Mutations at a nanobody interface with an archaeal SNase-like nuclease

A loop tyrosine lay at the heart of the site on the target, an SNase-like nuclease from Archaea, and all three CDR loops of the starting nanobody rested against it. All structures were computed, and each binding change reflects a model's assessment of the interface rather than a measurement.

Target sequence: MKAQEPFALTALIALIGVSGCVQQTEPINELGLISYAVDGDTIRLSDGEYVRLIGINSTESGEKCFEEAKKHLASLVNNRLASMQSDEENRDKYGRLLRYVFVDDNFVNLELVESGNAFAFRFEPNTLYSGEFALAEEQARAAGKGCLWSKS

Starting nanobody: QVQLVESGGGLVQAGGSLKVSCAASGRSSTFPAMAWFRQAPGKEREFVSGILGERRIKYADSVKGRFTISRDNTKNTVSLQMDSLKPEDTAVYYCAATRVPRNSLRPESSYSYWGQGTQVTVSS

In silico complex, binder last:
């Protein structure tokens, strides 16, 4: 009974997904096949789930940049396999998955802000990358990027 | 192009303190994860500390309680405050970063961008 092993992430608990210690483990990246962008901050997975991109807001339907934001997100994610990372909450109050989304070598949430197609949006407790999103928005605005920040 | 540039290295007596910093240059570059590694003469480069986002921080066991990593996203910088320094902390300290933090903060393979390093020497 004496296991001297600190990473005892013991194999005995493998059935519950324990792989050892504490878990100092990094967030588990889950996979999902994306069917299409619903709008500029929401996507639909092939299994029928909806994913709301954490930390950003796009414009609403009927607003000036709505279609451009939706088209931009679609170009990044439609029909692509994504890896996804959760923050503190798994789902919002409407039942959508809350995720950071990565396609190929692209951090989709961050890229939308960097390209001037979404605003940074801090919403507790899901704030893991809020500082990075805020910096990206400041840079995009200063550079006049995208529909949101280009002059017109 | 993006460059990571370390600063703040130097010579310090054992028991002293030193702060190293790393600035990322280049437009439109933000890094969800940044880390410090070090390499002592004749040794393999090893993880020192890493930070994911605003608040997920890891330290190597050998530095816990003595070193503090922090970042300033308004300047796209990461810093390592090193207190209670020991001769065995003598090494070249490297800043590392990635735009896609999918895995553990500890392996070198988690990072795509690296600085040239700054020397820290702790005399006895």
């Amino acid at each position: 009974m004496k296991a001297q092993e600190p990473f005892a992430l013991t194999a005995l608990i493998a059935l519950i997904g324990v792989s050892g210690c504490v878990q100092q483990t990094e967030p588990i990246n889950e996979l999902g096949l994306i069917s299409y962008a619903v709008d500029g901050d929401t996507i639909r997975l092939s299994d029928g789930e909806y994913v709301r991109l954490i930390g950003i807001n796009s414009t609403e339907s009927g607003e000036k940049c709505f279609e451009e934001a939706k088209k931009h997100l679609a170009s990044l994610v439609n029909n692509r396999l994504a890896s996804m990372q959760s923050d503190e909450e798994n789902r919002d109050k409407y039942g959508r998955l809350l995720r950071y989304v990565f396609v190929d070598d692209n951090f989709v949430n961050l890229e939308l802000v960097e390209s001037g197609n979404a605003f940074a949006f801090r919403f507790e407790p899901n704030t893991l990358y809020s500082g990075e999103f805020a910096l990206a928005e400041e840079q995009a605005r200063a550079a006049g990027k995208g529909c949101l920040w280009s002059k017109s | 192009q993006v460059q990571l540039v370390e600063s703040g290295g130097g010579l310090v007596q054992a028991g002293g303190s030193l702060k190293v910093s790393c600035a990322a240059s280049g437009r439109s570059s933000t890094f969800p994860a940044m880390a410090w590694f070090r390499q002592a003469p004749g040794k393999e480069r090893e993880f020192v500390s890493g930070i994911l986002g605003e608040r997920r921080i890891k330290y190597a066991d050998s530095v816990k309680g003595r070193f503090t990593i922090s970042r300033d996203n308004t300047k796209n910088t990461v810093s390592l405050q090193m207190d209670s320094l020991k001769p065995e902390d003598t090494a070249v300290y490297y800043c590392a970063a990635t735009r896609v933090p999918r895995n553990s903060l500890r392996p070198e393979s988690s990072y795509s961008y690296w600085g040239q390093g700054t020397q820290v020497t702790v005399s006895s």

Numbering ran sequentially along each chain, without an antibody scheme. The tyrosine was target Tyr129, flanked by hydrophobic residues and acidic side chains. Every mutation was in the nanobody, and each candidate was compared with the parent sequence, the best design up to that point.

The first candidate carried p.Arg99Ser and p.Asn103Asp in CDR3, and the modelled interaction became much weaker. Arg99 had formed a salt bridge with target Glu114, while Asn103 had grazed target Glu26 and Asn29. No reliable pose emerged, perhaps because the pair removed a positive charge and added a negative one beside an acidic surface.

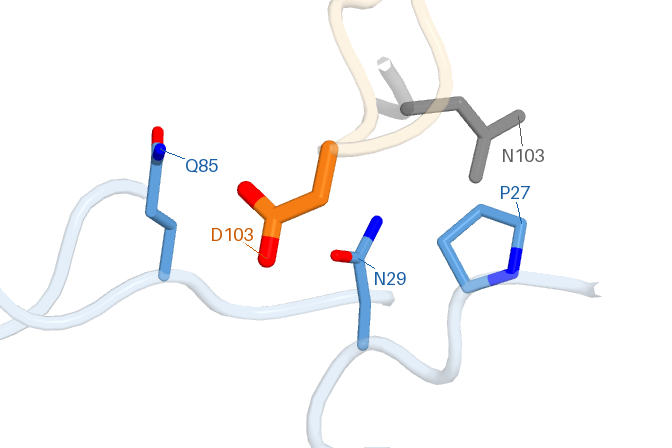
The p.Asn103Asp site near target Pro27, Asn29 and Gln85, with the old side chain gray, the new one orange and target residues blue. Here and below, any dashes link polar atoms that lie close in one sampled model; the text follows the consensus of the predictions, so the two can differ.

Combining p.Gly53Met and p.Arg56Val in CDR2 greatly weakened the modelled interaction. Gly53 had brushed target Leu128, Tyr129 and Glu132, and Arg56 had rested on Leu128. The model could not place this candidate with confidence; methionine may have needed room that glycine did not.

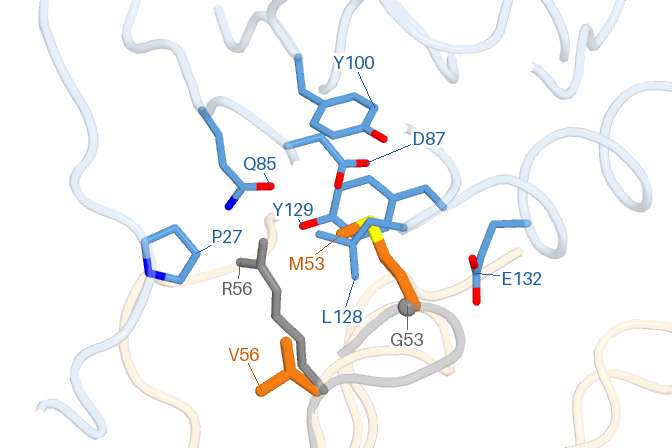
Mutations p.Gly53Met and p.Arg56Val, overlaid on the parent pose near target Pro27, Leu128 and Tyr129.

With p.Gly53Lys and p.Arg55Trp, the modelled interaction was far weaker. Arg55 in CDR2 had paired with target Asp87 and Glu88 and hydrogen-bonded to Thr127. Tryptophan could not replace that charge, although crowding by lysine could also explain the uncertain pose.

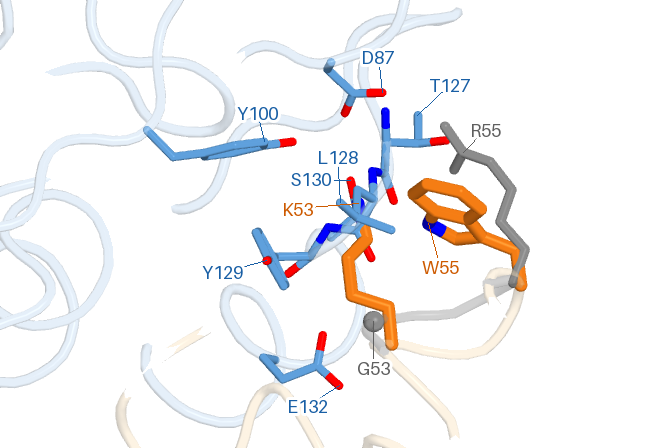
Mutations p.Arg55Trp and p.Gly53Lys, overlaid on the parent pose near target Asp87, Thr127 and Tyr129.

The pair p.Glu54Gln and p.Ser104Asn left the modelled interaction essentially unchanged and was not adopted. Glu54 in CDR2 had made a salt bridge with target Arg122 and hydrogen bonds to the backbone of Leu128 and Gly131, whereas glutamine only skimmed Leu128 and Glu132. In CDR3, Asn104 lay against target Glu26 as serine had. The contacts did not explain why the lost bonds cost so little.

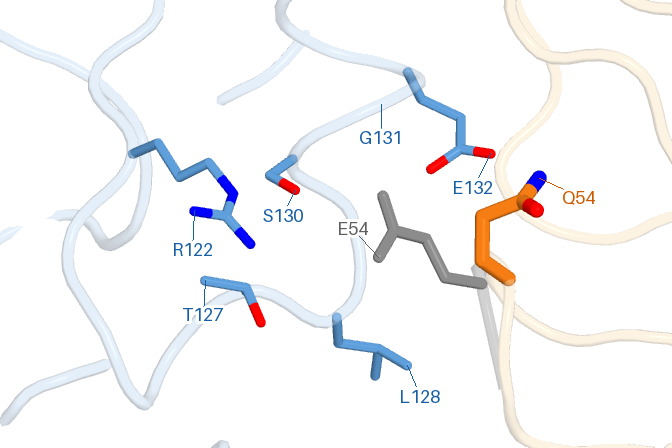
Mutation p.Glu54Gln beside target Arg122, Leu128, Gly131 and Glu132.

Introducing p.Gly53Pro and p.Ser104Glu made the modelled interaction much weaker, with no dependable pose. Proline would restrict the CDR2 backbone near target Tyr129, and glutamate would bring a like charge to target Glu26. Either could have been responsible.

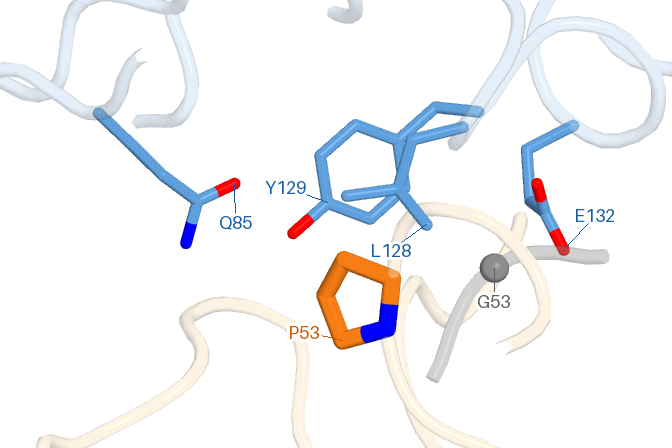
Mutation p.Gly53Pro, overlaid on the parent pose near target Leu128, Tyr129 and Glu132.

For p.Pro101Trp with p.Asn103Arg, the modelled interaction weakened sharply. Pro101 in CDR3 had nestled against target Phe102 and Tyr129, while Asn103 had been marginal. The pose became uncertain, suggesting that proline's compact ring suited this aromatic surface, though the arginine's effect could not be separated.

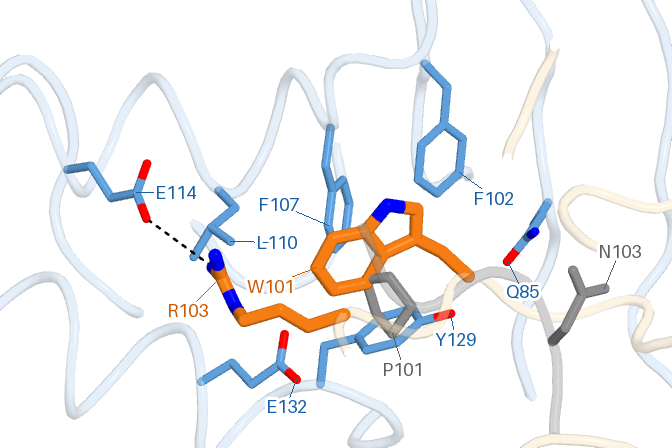
Mutations p.Pro101Trp and p.Asn103Arg near target Gln85, Phe102 and Tyr129.

A candidate with p.Lys58Leu and p.Val100His gave a modelled interaction about as strong as before, and the parent sequence stayed. Leu58 in CDR2 reached target Thr25, where lysine had made no steady contact. His100 kept valine's packing on target Phe102 and Asp105 and added a hydrogen bond to the Asp104 backbone. Nanobody Thr30, however, lost its bond to target Glu114 and shifted from Ala136 to Glu132, possibly offsetting these gains.

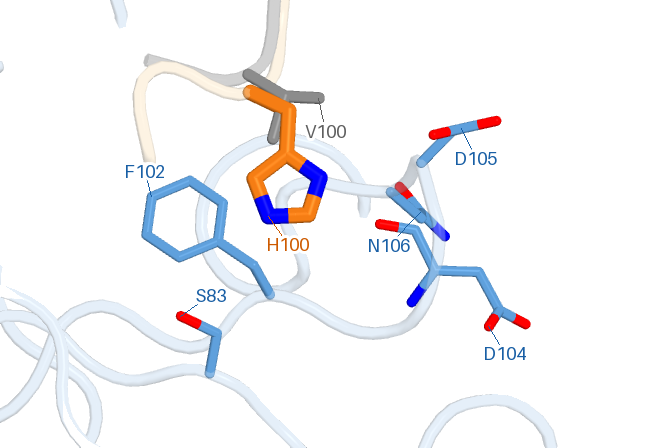
Mutation p.Val100His beside target Phe102, Asp104 and Asp105.

Together, p.Arg99Met and p.Val100Asn produced a far weaker modelled interaction and no trustworthy pose. Methionine could not pair with target Glu114, and asparagine offered less nonpolar surface to target Phe102. Since histidine had been tolerated at position 100, the repeated loss of Arg99 seemed the likelier cause.

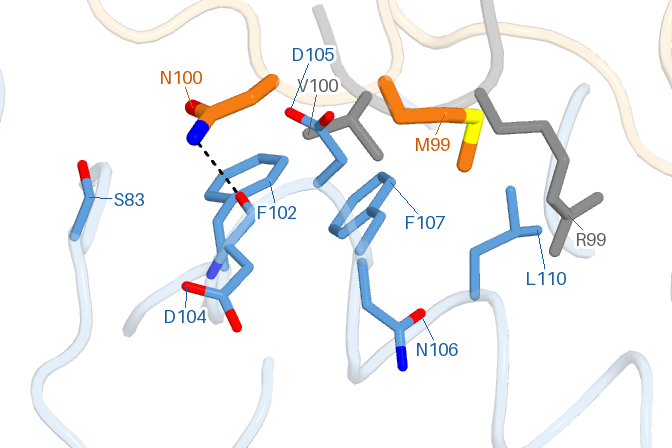
Mutations p.Val100Asn and p.Arg99Met near target Phe102, Asp105 and Phe107.

In CDR1, p.Phe31Tyr and p.Pro32Asn weakened the modelled interaction greatly. Phe31 had only grazed target Glu132, but Pro32 had sat against target Phe107, Leu110 and Tyr129. A polar amide probably suited that hydrophobic patch poorly, although the unresolved pose left this open.

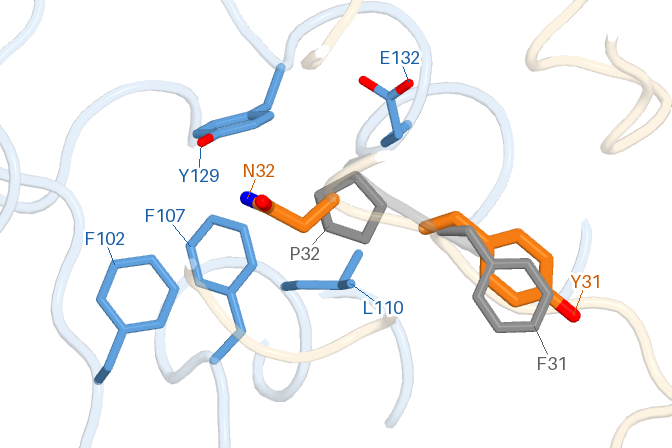
Mutations p.Pro32Asn and p.Phe31Tyr, overlaid on the parent pose near target Phe107, Leu110 and Tyr129.

When p.Gly53Trp accompanied p.Arg99Leu, the modelled interaction became far weaker and the nanobody could not be placed reliably. The pair put a bulky ring where glycine had approached target Tyr129 and removed the charge facing target Glu114, repeating both suspected liabilities.

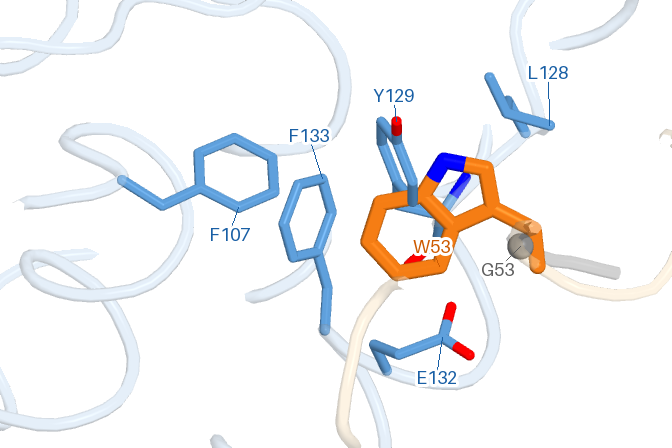
Mutation p.Gly53Trp, overlaid on the parent pose near target Phe107, Tyr129 and Glu132.

The CDR3 mutations p.Pro101Ser and p.Ser104Pro left the modelled interaction much weaker, without a settled pose. Serine gave up proline's ring against target Phe102 and Tyr129, while the new proline constrained the stretch beside target Glu26. Moving the proline may have reshaped the loop.

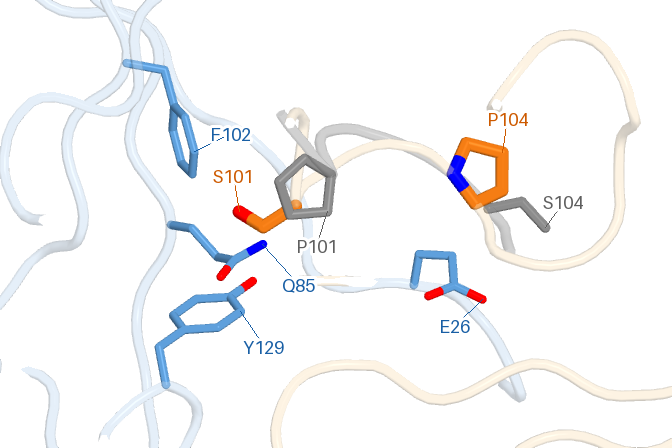
Mutations p.Pro101Ser and p.Ser104Pro, overlaid on the parent pose near target Glu26, Phe102 and Tyr129.

With p.Ser28Asp and p.Ser104Ala, the modelled interaction again became far weaker, and the pose was uncertain. Ser28 in CDR1 had lightly touched target Glu114 and Gln139, so aspartate may have been repelled. Alanine removed a hydroxyl beside target Glu26. These modest contacts did not fully account for so large a loss.

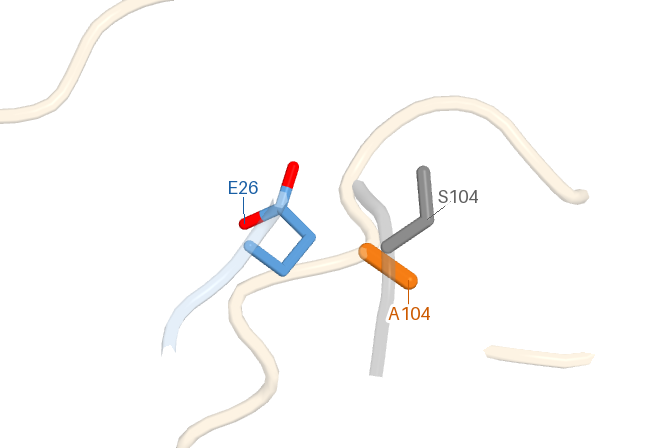
Mutation p.Ser104Ala, overlaid on the parent pose beside target Glu26.

Pairing p.Gly53Ala with p.Glu54Tyr greatly weakened the modelled interaction and yielded no convincing pose. Tyrosine could not form the salt bridge with target Arg122, but glutamine had lost that bridge at little cost. Tyrosine's bulk, or even a methyl group at position 53, was therefore a more plausible cause.

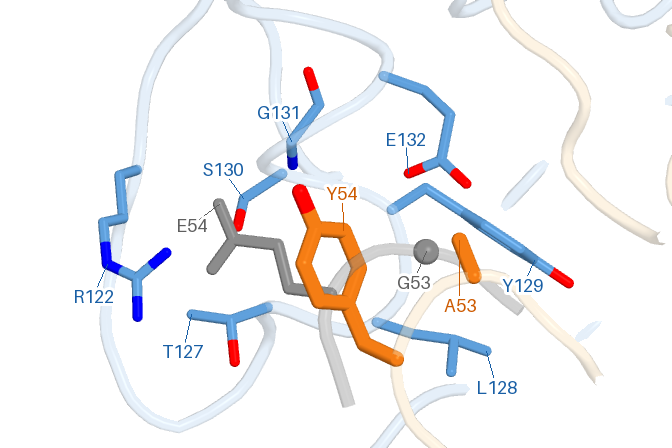
Mutations p.Glu54Tyr and p.Gly53Ala near target Arg122, Leu128 and Tyr129.

For p.Gly53Phe with p.Ser104Ala, the modelled interaction was much weaker, and placement was unreliable. Phenylalanine may have crowded target Leu128 and Tyr129, which glycine had just touched. Alanine beside target Glu26 had also appeared in an earlier weakened candidate, so neither mutation could be singled out.

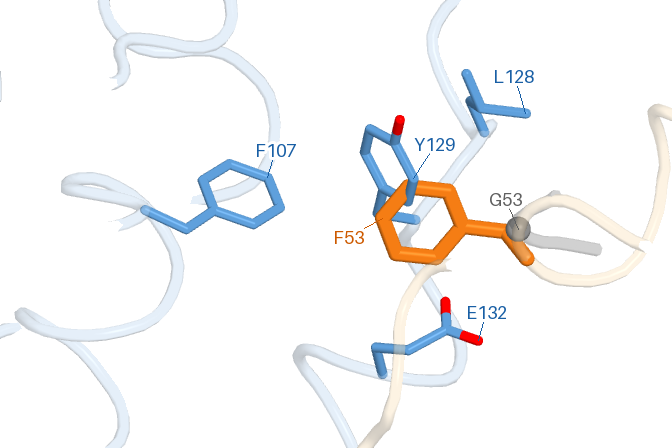
Mutation p.Gly53Phe, overlaid on the parent pose near target Leu128, Tyr129 and Glu132.

The combination of p.Thr30Ile and p.Pro101Thr made the modelled interaction far weaker, with no secure pose. Thr30 in CDR1 had hydrogen-bonded to target Glu114 and lain against Leu135 and Ala136; isoleucine could offer the packing but not the bond. Every replacement of Pro101 had accompanied a large loss, which cast suspicion on that mutation.

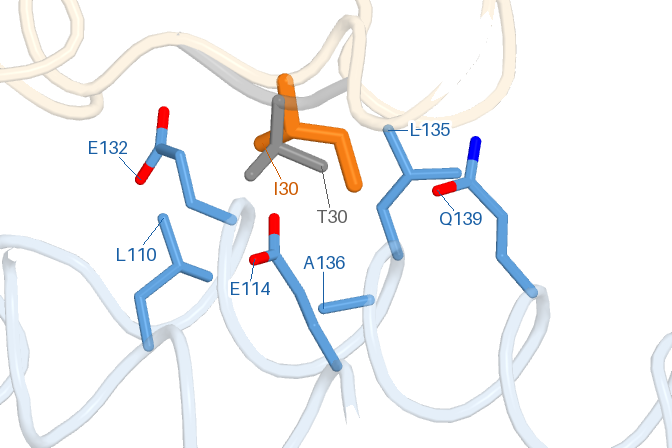
Mutation p.Thr30Ile, overlaid on the parent pose near target Glu114, Leu135 and Ala136.

Adding p.Thr30Asp and p.Gly53Asn weakened the modelled interaction severely, and the model found no firm placement. Aspartate put a negative charge near target Glu114 and nonpolar Leu135, while asparagine filled the space glycine had left beside target Tyr129. Both were plausible mismatches.

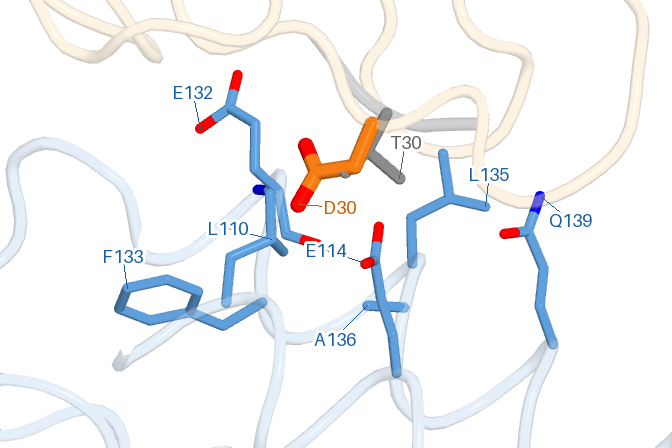
Mutation p.Thr30Asp, overlaid on the parent pose near target Glu114, Glu132 and Leu135.

With p.Arg56Tyr and p.Ser104Thr, the modelled interaction became stronger, and this candidate became the parent sequence. Tyr56 kept arginine's contact with target Leu128 and also reached Thr25, while Thr104 stayed against target Glu26. The aromatic ring may have covered this surface more fully, but neither mutation was tested alone.

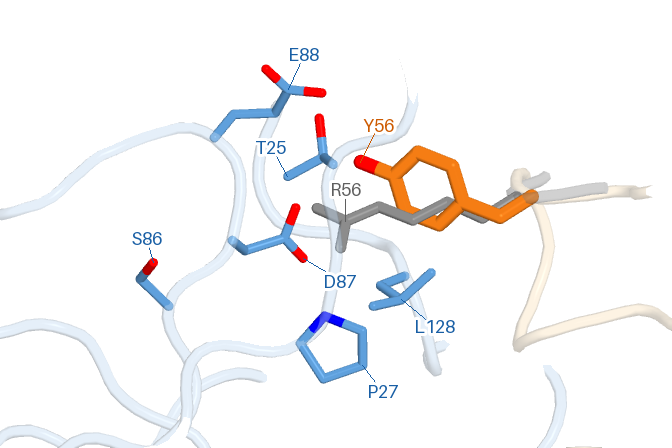
Mutation p.Arg56Tyr beside target Thr25, Pro27 and Leu128.

On that background, p.Thr30Ile and p.Arg102Phe made the modelled interaction much stronger, and both were kept. Thr30 had by then only packed against target Leu135 and Ala136; isoleucine extended that contact to Leu110 and Glu132. Arg102 in CDR3 had merely brushed target Asn29, Asp104 and Asp105, whereas phenylalanine settled against target Asn29, Ser83 and Phe102.

Elsewhere, nanobody Glu54 gained packing on target Leu128 and nanobody Leu105 on target Glu26, while nanobody Pro32 left target Leu110 and Arg55 lost its bond to target Thr127. Better nonpolar coverage probably drove the gain, though the two mutations were not separated. The result also suggested that p.Pro101Thr had caused the earlier loss with isoleucine, although the parent sequence differed.

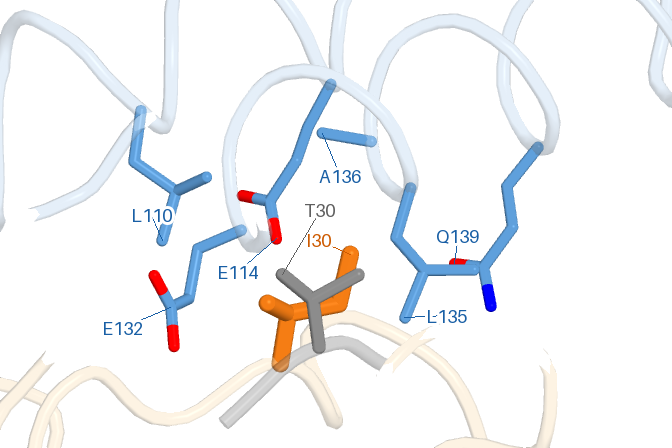
Mutation p.Thr30Ile beside target Leu110, Glu132, Leu135 and Ala136.

The best design overall carried p.Thr30Ile, p.Arg56Tyr, p.Arg102Phe and p.Ser104Thr. Its interface was predicted with confidence, and its modelled interaction was much stronger than at the start.

Final nanobody: QVQLVESGGGLVQAGGSLKVSCAASGRSSIFPAMAWFRQAPGKEREFVSGILGERYIKYADSVKGRFTISRDNTKNTVSLQMDSLKPEDTAVYYCAATRVPFNTLRPESSYSYWGQGTQVTVSS

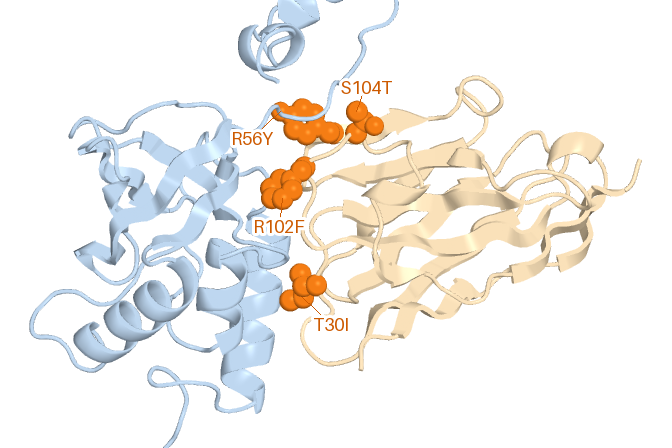
The final complex, with the target pale blue, the nanobody pale orange and side chains that differ from the start shown as orange spheres.

The predictions favored a nonpolar core on the nanobody: Ile30 against the target helices bearing Leu110 and Leu135, Pro32 and Leu52 against target Tyr129, and Val100, Pro101 and an aromatic residue at 102 around target Phe102. They also favored tyrosine at 56 over target Thr25, Pro27 and Leu128, and a small polar side chain at 104 beside target Glu26.

Around that core, positive nanobody residues met the target's acids: Arg99 with Glu114, Arg55 with Asp87 and Glu88, Lys58 with Glu26 and framework Arg71 with Glu132. The bridge from nanobody Glu54 to target Arg122 appeared less essential. The predictions disfavored any side chain tried in place of Gly53, replacement of Pro32, Arg55, Arg99 or Pro101, and new negative charges near the acidic residues. Because all mutations came in pairs, these preferences remained inferences, best supported by the repeated results at Gly53, Arg99 and Pro101.